# Redesigning a minibinder for a Planococcus DUF5655 protein

The target is a DUF5655 domain-containing protein from Planococcus. Its binding site spans several strands and their neighbouring loops, mixing aromatic, aliphatic and charged side chains.

Target sequence: MEKNEREFFVAMPAVIPIYERLTDSISAVVPQVRLEVRKSQISFIGKRVFAAAWLPPRKIKGRPEHYLIVTLWLGHPLQSPRIAEAAPINPGRWANHVILANESEVDDELLGWIAEALKFSQH

The starting minibinder, 89 residues long: MSYEEAREYFVSHFLSPEDRAAAERKFDRLRRRYEAIRAAAGDDDPDALWDALEDAVEEMRREFDAEGLESSTPNPFLFSWLLDFLLDQ

In silico complex, binder last:
């Protein structure tokens, strides 16, 4: 991890292993991916941003003590119990949020959705 | 979506009439702030634009927390949506 990535996770270092598995997995599937560390998110960029990782700004009752949020931009809401929320941004553009509480949740299903988001970003 | 549609989407997340009225005022103020930020930033520095919009949305979120405004959506997603909407304009 770069210095600015480490600084991003100061508030919740427990999710760093999840984030590292995520970035390793994305890099294996999207070798040209770029990361941009912003104040509120880390963006995964091909031609355009297709996914982001970020931290909850406060504790929410009923959710894990520590978790990473992954956002996937698609032309539709994903239909899965793993989607914590799907929000309409503009006609034909949705933000789909996935909560990751452990490394094993970085799996083939998630990477399939990330690949779909990459394809969506290129149109 | 239009600003009017986005305003309704945002405000609809607040349950009491008082909270919805406060959300309306804060959204309208953010709209004016967005206009000023866009006018000042131009096309020369997209990172500065991103940073300014992030700051504006975070400031608004902190005001909501300080005033105890309750929303029906599981936060943090509502303010993430707000930033996405502004950036997509």

All structures and binding outcomes here are computed predictions, not laboratory measurements. Each variant builds on the best design so far, and residues belong to the binder unless labelled as the target's.

## A41->I/W50->Y

A41 in helix 2 makes no steady target contact, while W50 in helix 3 rests against target R38 and Q41. How do these swaps affect the bound state?

Result: It is predicted to be stabilised, and both swaps carry forward.

Y50 stays against target R38 and hydrogen-bonds to target Q41, while D51 gains a salt bridge to that arginine. The smaller, polar ring may suit this patch, though I41 could help without touching the target.

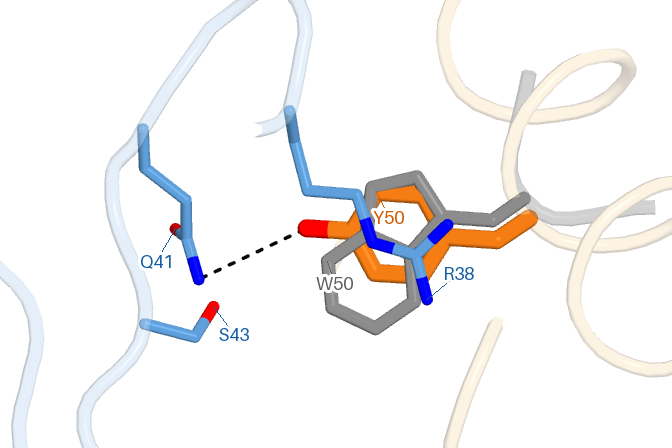
W50->Y near target R38, Q41 and S43, with the old side chain gray, the new one orange and target residues blue. Dashes in these pictures mark polar contacts in a single prediction; the text follows the consensus of the predictions, so the two can differ.

## N75->W/S80->H/D84->A

Loop residue N75 hydrogen-bonds to target E85. In helix 4, S80 touches target W54, and D84 meets target W73 and I89. Do these swaps disrupt association?

Result: Yes, predicted association weakens, so they are dropped.

W75 lies against target R58, H80 reaches target Q41, W54, T71, W73 and H97, and A84 only grazes target I89. Histidine's extra contacts apparently do not offset the combination's costs.

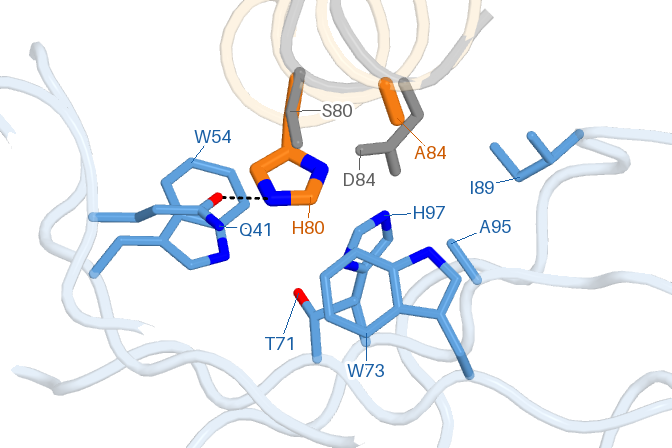
S80->H/D84->A near target Q41, W54, W73, I89 and H97.

## Y50->L/P74->E/F77->M

Y50 contacts target R38 and Q41, and loop residue P74 brushes target R58 and I60. F77 in helix 4 nestles among target W54, R63, I69, A84, E85 and H97. Can I order this variant without worrying about binding?

Result: No, predicted binding drops sharply, and it is discarded.

The binder cannot be placed reliably. Losing the well-surrounded F77 ring is a plausible cause, but the swaps are not separated.

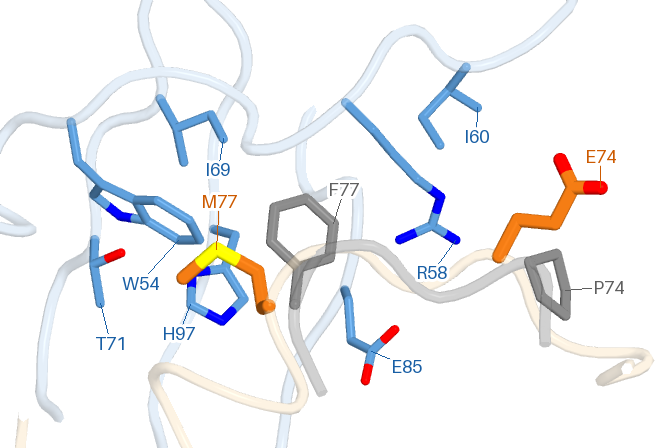
P74->E/F77->M laid onto the earlier design's pose, near target W54, R58, I60 and H97.

## D55->N/F77->A

D55 in helix 3 forms a salt bridge with target K39, and F77 fills the pocket beside target W54. Would these swaps compromise the binder's hold?

Result: Yes, the predicted hold is far weaker. Neither is kept.

No dependable bound arrangement emerges. Alanine probably leaves the pocket empty, and removing the D55 charge may add to the cost.

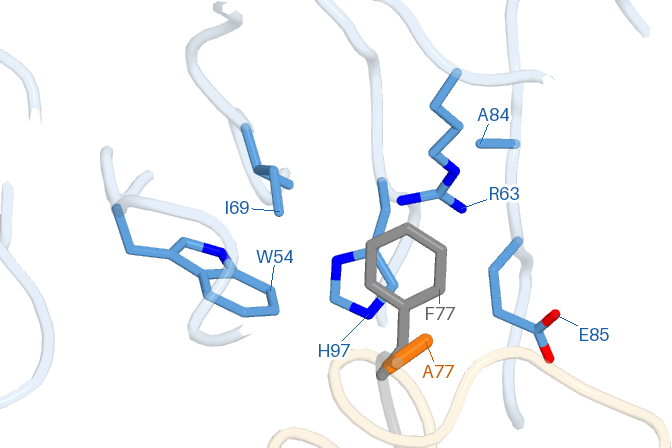
F77->A near target W54, I69 and H97.

## N75->Y

N75, in the loop before helix 4, hydrogen-bonds to target E85. Is tyrosine likely to make the binder stickier?

Result: No, it is predicted to be less sticky, so N75 stays.

Y75 finds no steady partner. The lost hydrogen bond may matter, although T73 picks up one to the same glutamate.

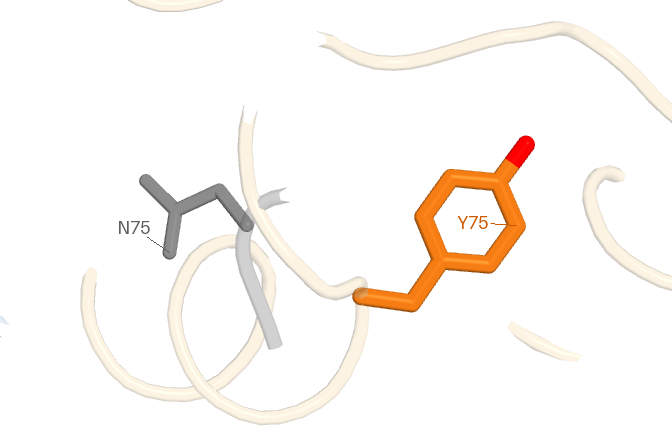
N75->Y, with the old binder laid onto the new pose.

## S80->N/W81->D/D84->A

Along helix 4, S80 touches target W54, W81 hydrogen-bonds to the backbone of target P88, and D84 hydrogen-bonds to target W73. What is the verdict?

Result: Beneficial in the prediction. This becomes the best design so far.

N80 adds a hydrogen bond to target Q41. D81 sits against target A87 and I89 and hydrogen-bonds to target H97, while A84 touches target I89. Compact polar groups may fit these strands well, though no single swap can claim the gain.

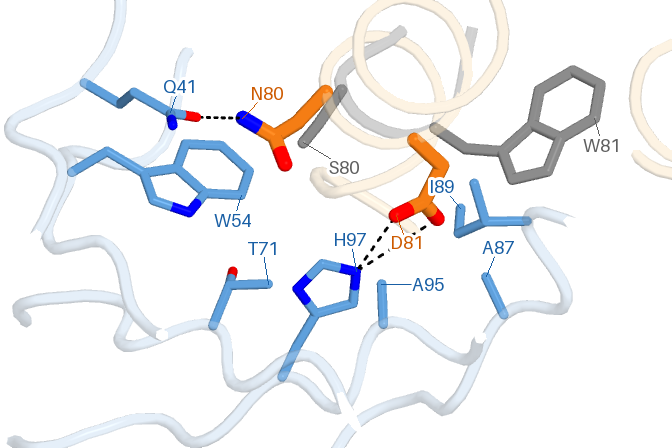
S80->N/W81->D near target Q41, W54, A87, I89 and H97.

## D47->T/N80->G

D47 in helix 3 pairs with target R38, and N80 contacts target Q41 and W54. What happens to the bound state?

Result: It is predicted to be strongly destabilised. Both swaps are dropped.

T47 only skims target R38, and G80 has no lasting contact. The lost salt bridge, the lost hydrogen bond and glycine's tendency to loosen helices could all contribute.

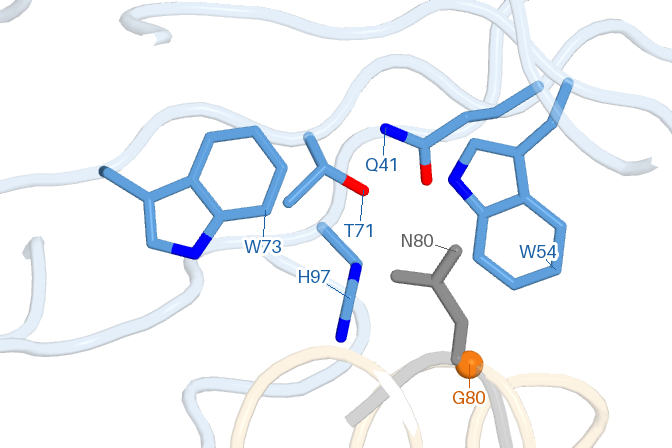
N80->G near target Q41, W54 and T71.

## K26->R/Y50->R

K26 in helix 2 has no steady target contact, while Y50 leans on target R38. Does this pair disrupt association?

Result: Yes, modelled association suffers, and the pair is set aside.

R26 still has no partner. R50 puts a positive charge beside target R38, suggesting repulsion, and E54 loses its hydrogen bonds to the backbone of target K39 and S40.

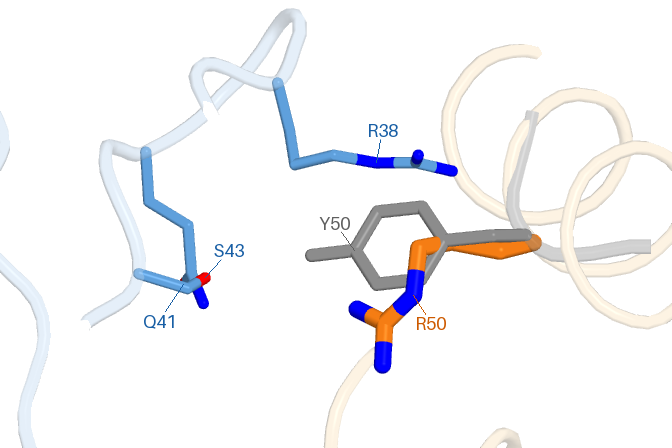
Y50->R near target R38, Q41 and S43.

## F77->Y/D81->E

F77 occupies the pocket by target W54 and I99, and D81 hydrogen-bonds to target H97. Are these swaps safe to order?

Result: No, binding is expected to drop, so neither stays.

Y77 hydrogen-bonds to target R63 but leaves target I99. E81 keeps its hydrogen bond but approaches the negative target E85. The longer acid may fit less well, though tyrosine's share is unresolved here.

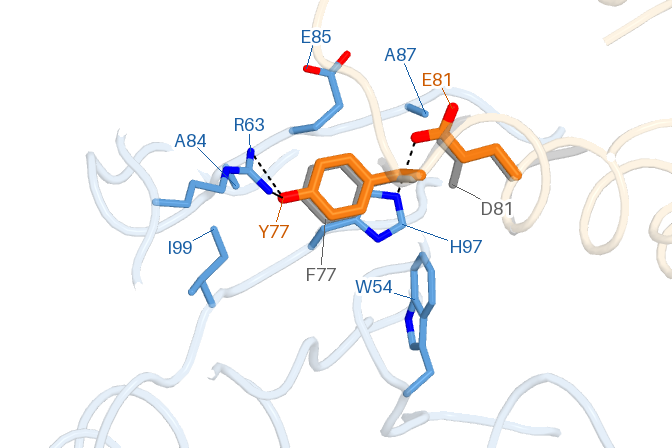
F77->Y/D81->E near target R63, E85, H97 and I99.

## D65->A/D81->E/F85->L

D65 in helix 3 currently lacks a steady partner, D81 contacts target A87, I89 and H97, and F85 in helix 4 grazes target I89 and N90. Would these swaps loosen the hold?

Result: Yes, the computed hold loosens greatly. The variant is discarded.

E81 keeps the same partners, A65 has none, and L85 brushes target I89. Some packing disappears elsewhere, but the contacts do not explain so large a loss.

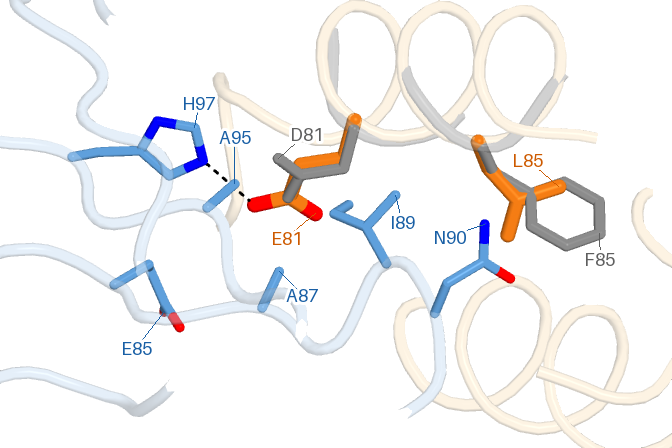
D81->E/F85->L near target A87, I89, N90 and H97.

## P74->S

P74 now rests on target I60, with its backbone hydrogen-bonded to target R63. Does serine make the binder stickier?

Result: No, predicted binding is about the same, and P74 stays.

S74 touches both residues only lightly, suggesting that these loop contacts contribute little.

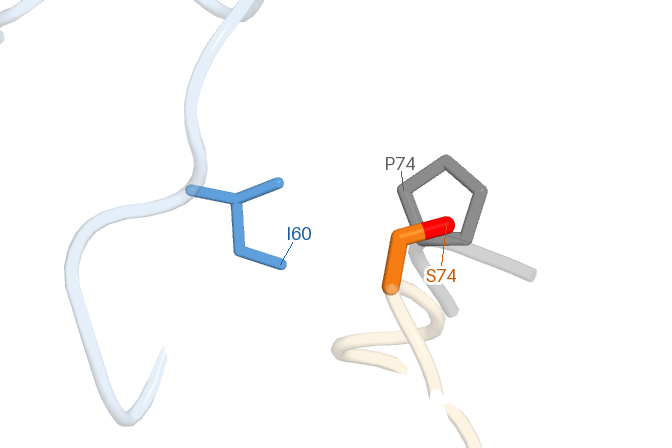
P74->S near target I60.

## T73->P

T73 sits in the same loop without a steady target contact. What is the verdict on proline?

Result: Predicted to be beneficial, giving a new best design so far.

P73 has no steady partner either, so contacts do not explain the gain. Proline restricts the backbone and may hold the loop nearer its bound shape.

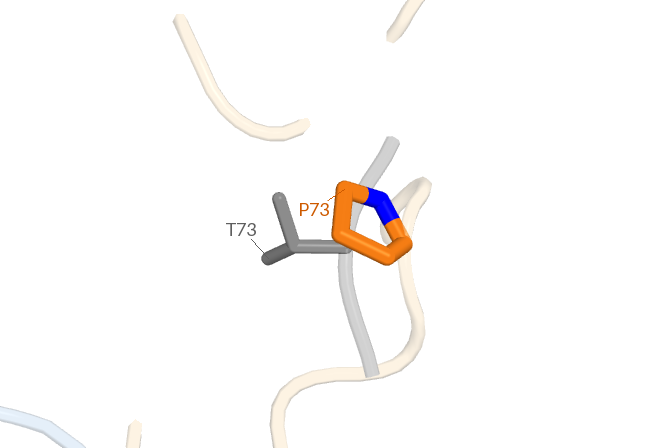
T73->P in close-up.

## E70->L/D88->Y

Loop residue E70 brushes target R58. D88 in helix 4 forms salt bridges with target R48 and R93 and hydrogen-bonds to target N90. How does the bound state respond?

Result: It is greatly destabilised in the prediction. Neither swap is kept.

L70 lies against target R58, and Y88 against target V49 and R93. This packing probably cannot replace the lost charge pairing.

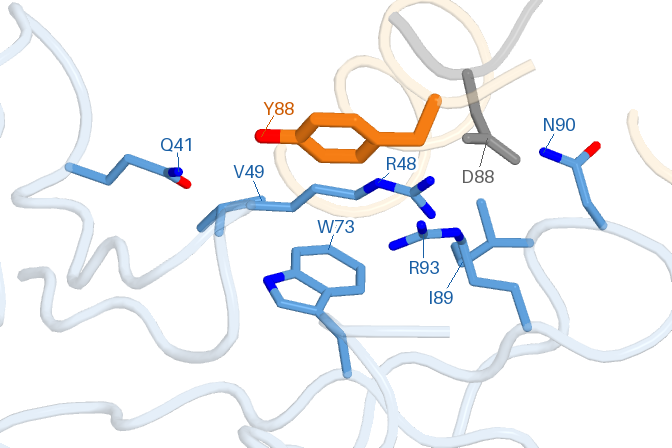
D88->Y near target R48, V49, N90 and R93.

## Y50->D/D51->E/N80->T

In helix 3, Y50 leans on target R38 and D51 pairs with its charge. N80 contacts target Q41 and W54. Do these swaps disrupt association?

Result: Yes, predicted association is severely disrupted, and the variant is dropped.

Its placement is too uncertain to read contacts. Losing the Y50 ring or putting a beta-branched threonine into helix 4 could be responsible.

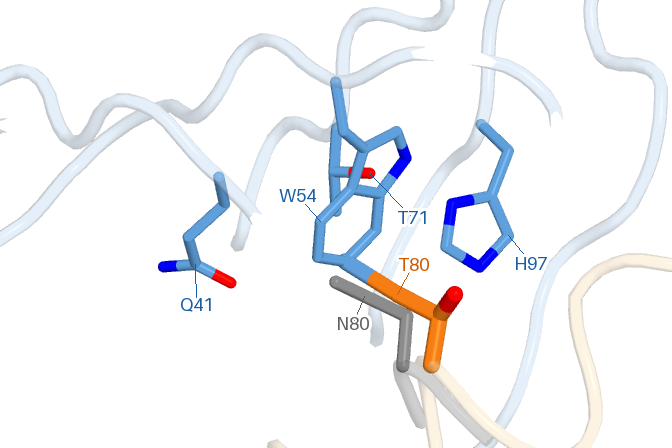
N80->T near target Q41, W54, T71 and H97.

## M1->R/F77->Y

The terminal M1 contacts target P88, I89 and N90, while F77 sits in its pocket by target W54. Can I order this pair without losing binding?

Result: Yes, predicted binding holds roughly steady, though neither swap is adopted.

R1 merely grazes target P91. Y77 keeps most pocket contacts and hydrogen-bonds to target R63. Tyrosine seems tolerated, which points toward D81->E as the liability in their earlier pairing.

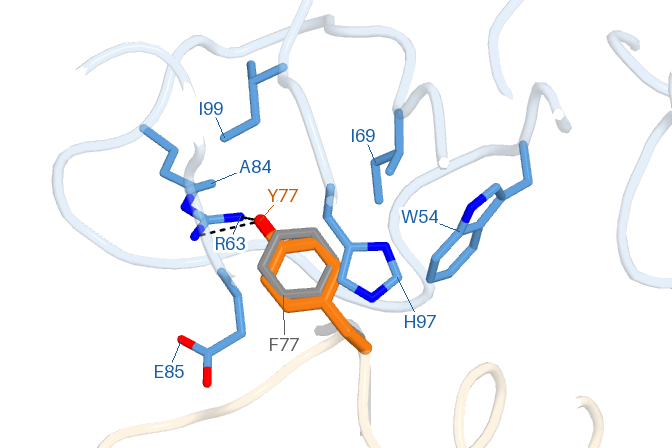
F77->Y near target W54, R63, I69 and H97.

## D55->Q/F85->Y

D55 pairs with target K39, and F85 skims target I89 and N90. Would these swaps compromise the hold?

Result: Unlikely, as the predicted hold is about the same. The best design so far stands.

Q55 only brushes target K39, and Y85 stays at the fringe by target I89. This salt bridge appears dispensable.

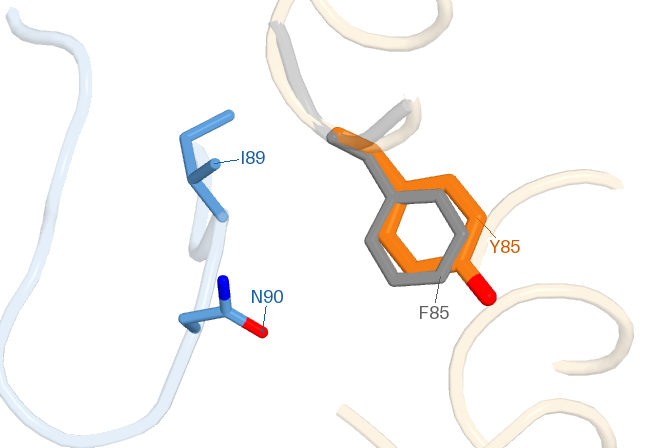
F85->Y near target I89 and N90.

## P76->A/F77->L/Q89->H

Loop residue P76 touches target I60, F77 fills its pocket, and the terminal Q89 hydrogen-bonds to target N90. Is this variant likely to be stickier?

Result: No, it is predicted to be far less sticky and is discarded.

No trustworthy bound structure emerges. The swaps are confounded, but the loss echoes the other variants without a ring at position 77.

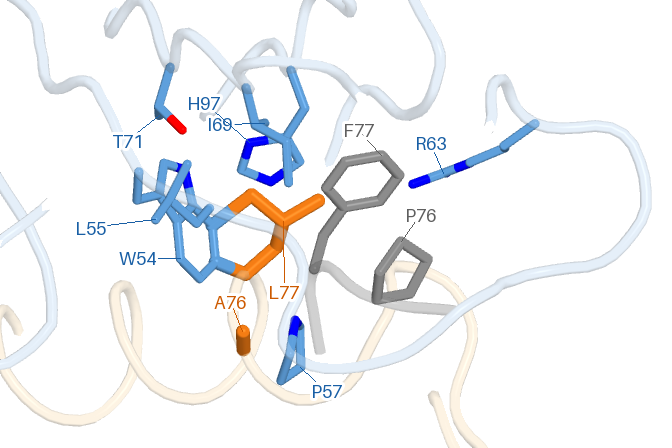
P76->A/F77->L near target W54, P57, I69 and H97.

## F77->L/A84->F

F77 contacts target W54, I69, A84, E85, H97 and I99, while the binder's A84 touches target I89. What is the verdict?

Result: Strongly detrimental to predicted binding. Neither swap stays.

L77 retains only target I69 and H97. F84 reaches target Q41, W54 and W73, while N80 loses its hydrogen bond to target Q41. An underfilled pocket and crowding near N80 are both plausible causes.

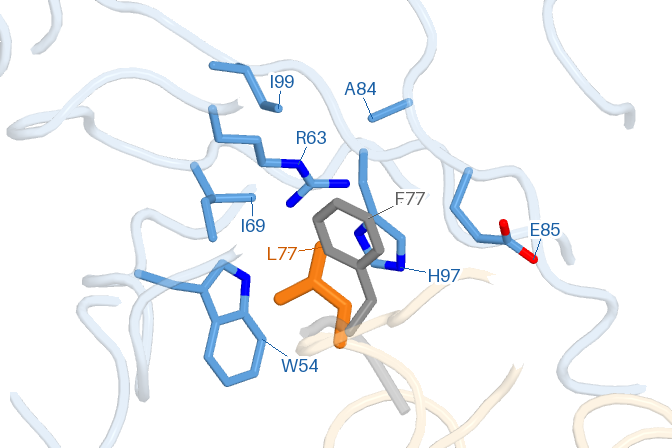
F77->L near target W54, I69, H97 and I99.

## The final design

The overall best design carries A41->I/W50->Y/T73->P/S80->N/W81->D/D84->A and is predicted to bind far better than the start, with a confidently modelled interface.

Final sequence: MSYEEAREYFVSHFLSPEDRAAAERKFDRLRRRYEAIRAAIGDDDPDALYDALEDAVEEMRREFDAEGLESSPPNPFLFNDLLAFLLDQ

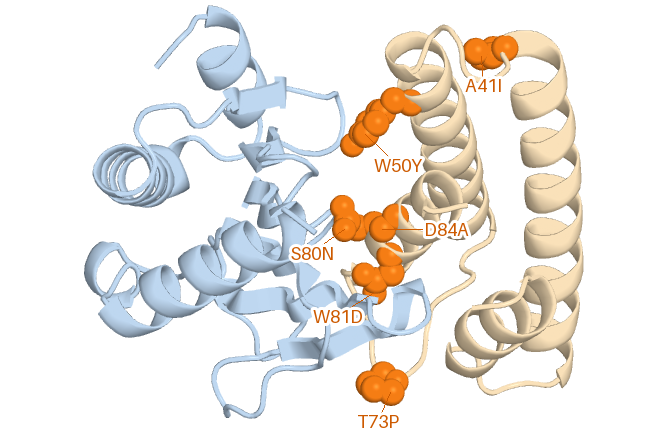
The final complex, with the target pale blue, the binder pale orange and side chains that differ from the start as orange spheres.

## What this target wants

The predictions favour an aromatic ring at binder position 77, against target W54, I69 and H97. Tyrosine seems an acceptable substitute for phenylalanine, while every variant with alanine, methionine or leucine there fares far worse, always alongside other swaps.

Nearby, they favour the compact combination of N80, D81 and A84, which hydrogen-bonds to target Q41 and H97 and rests against target I89. Variants with histidine, glycine or threonine at 80, glutamate at 81 or phenylalanine at 84 all lose ground, again in combinations. The preceding loop does better with proline than threonine at 73, and with asparagine than tyrosine at 75.

Around this centre, the favoured design meets the target's arginines with acids: D47 and D51 join Y50 at target R38, and D88 pairs with target R48 and R93. E54 hydrogen-bonds to the target's K39 and S40 loop. The predictions argue for keeping these acids and avoiding a positive charge at 50, while positions 1, 55 and 74 appear to leave some room for change.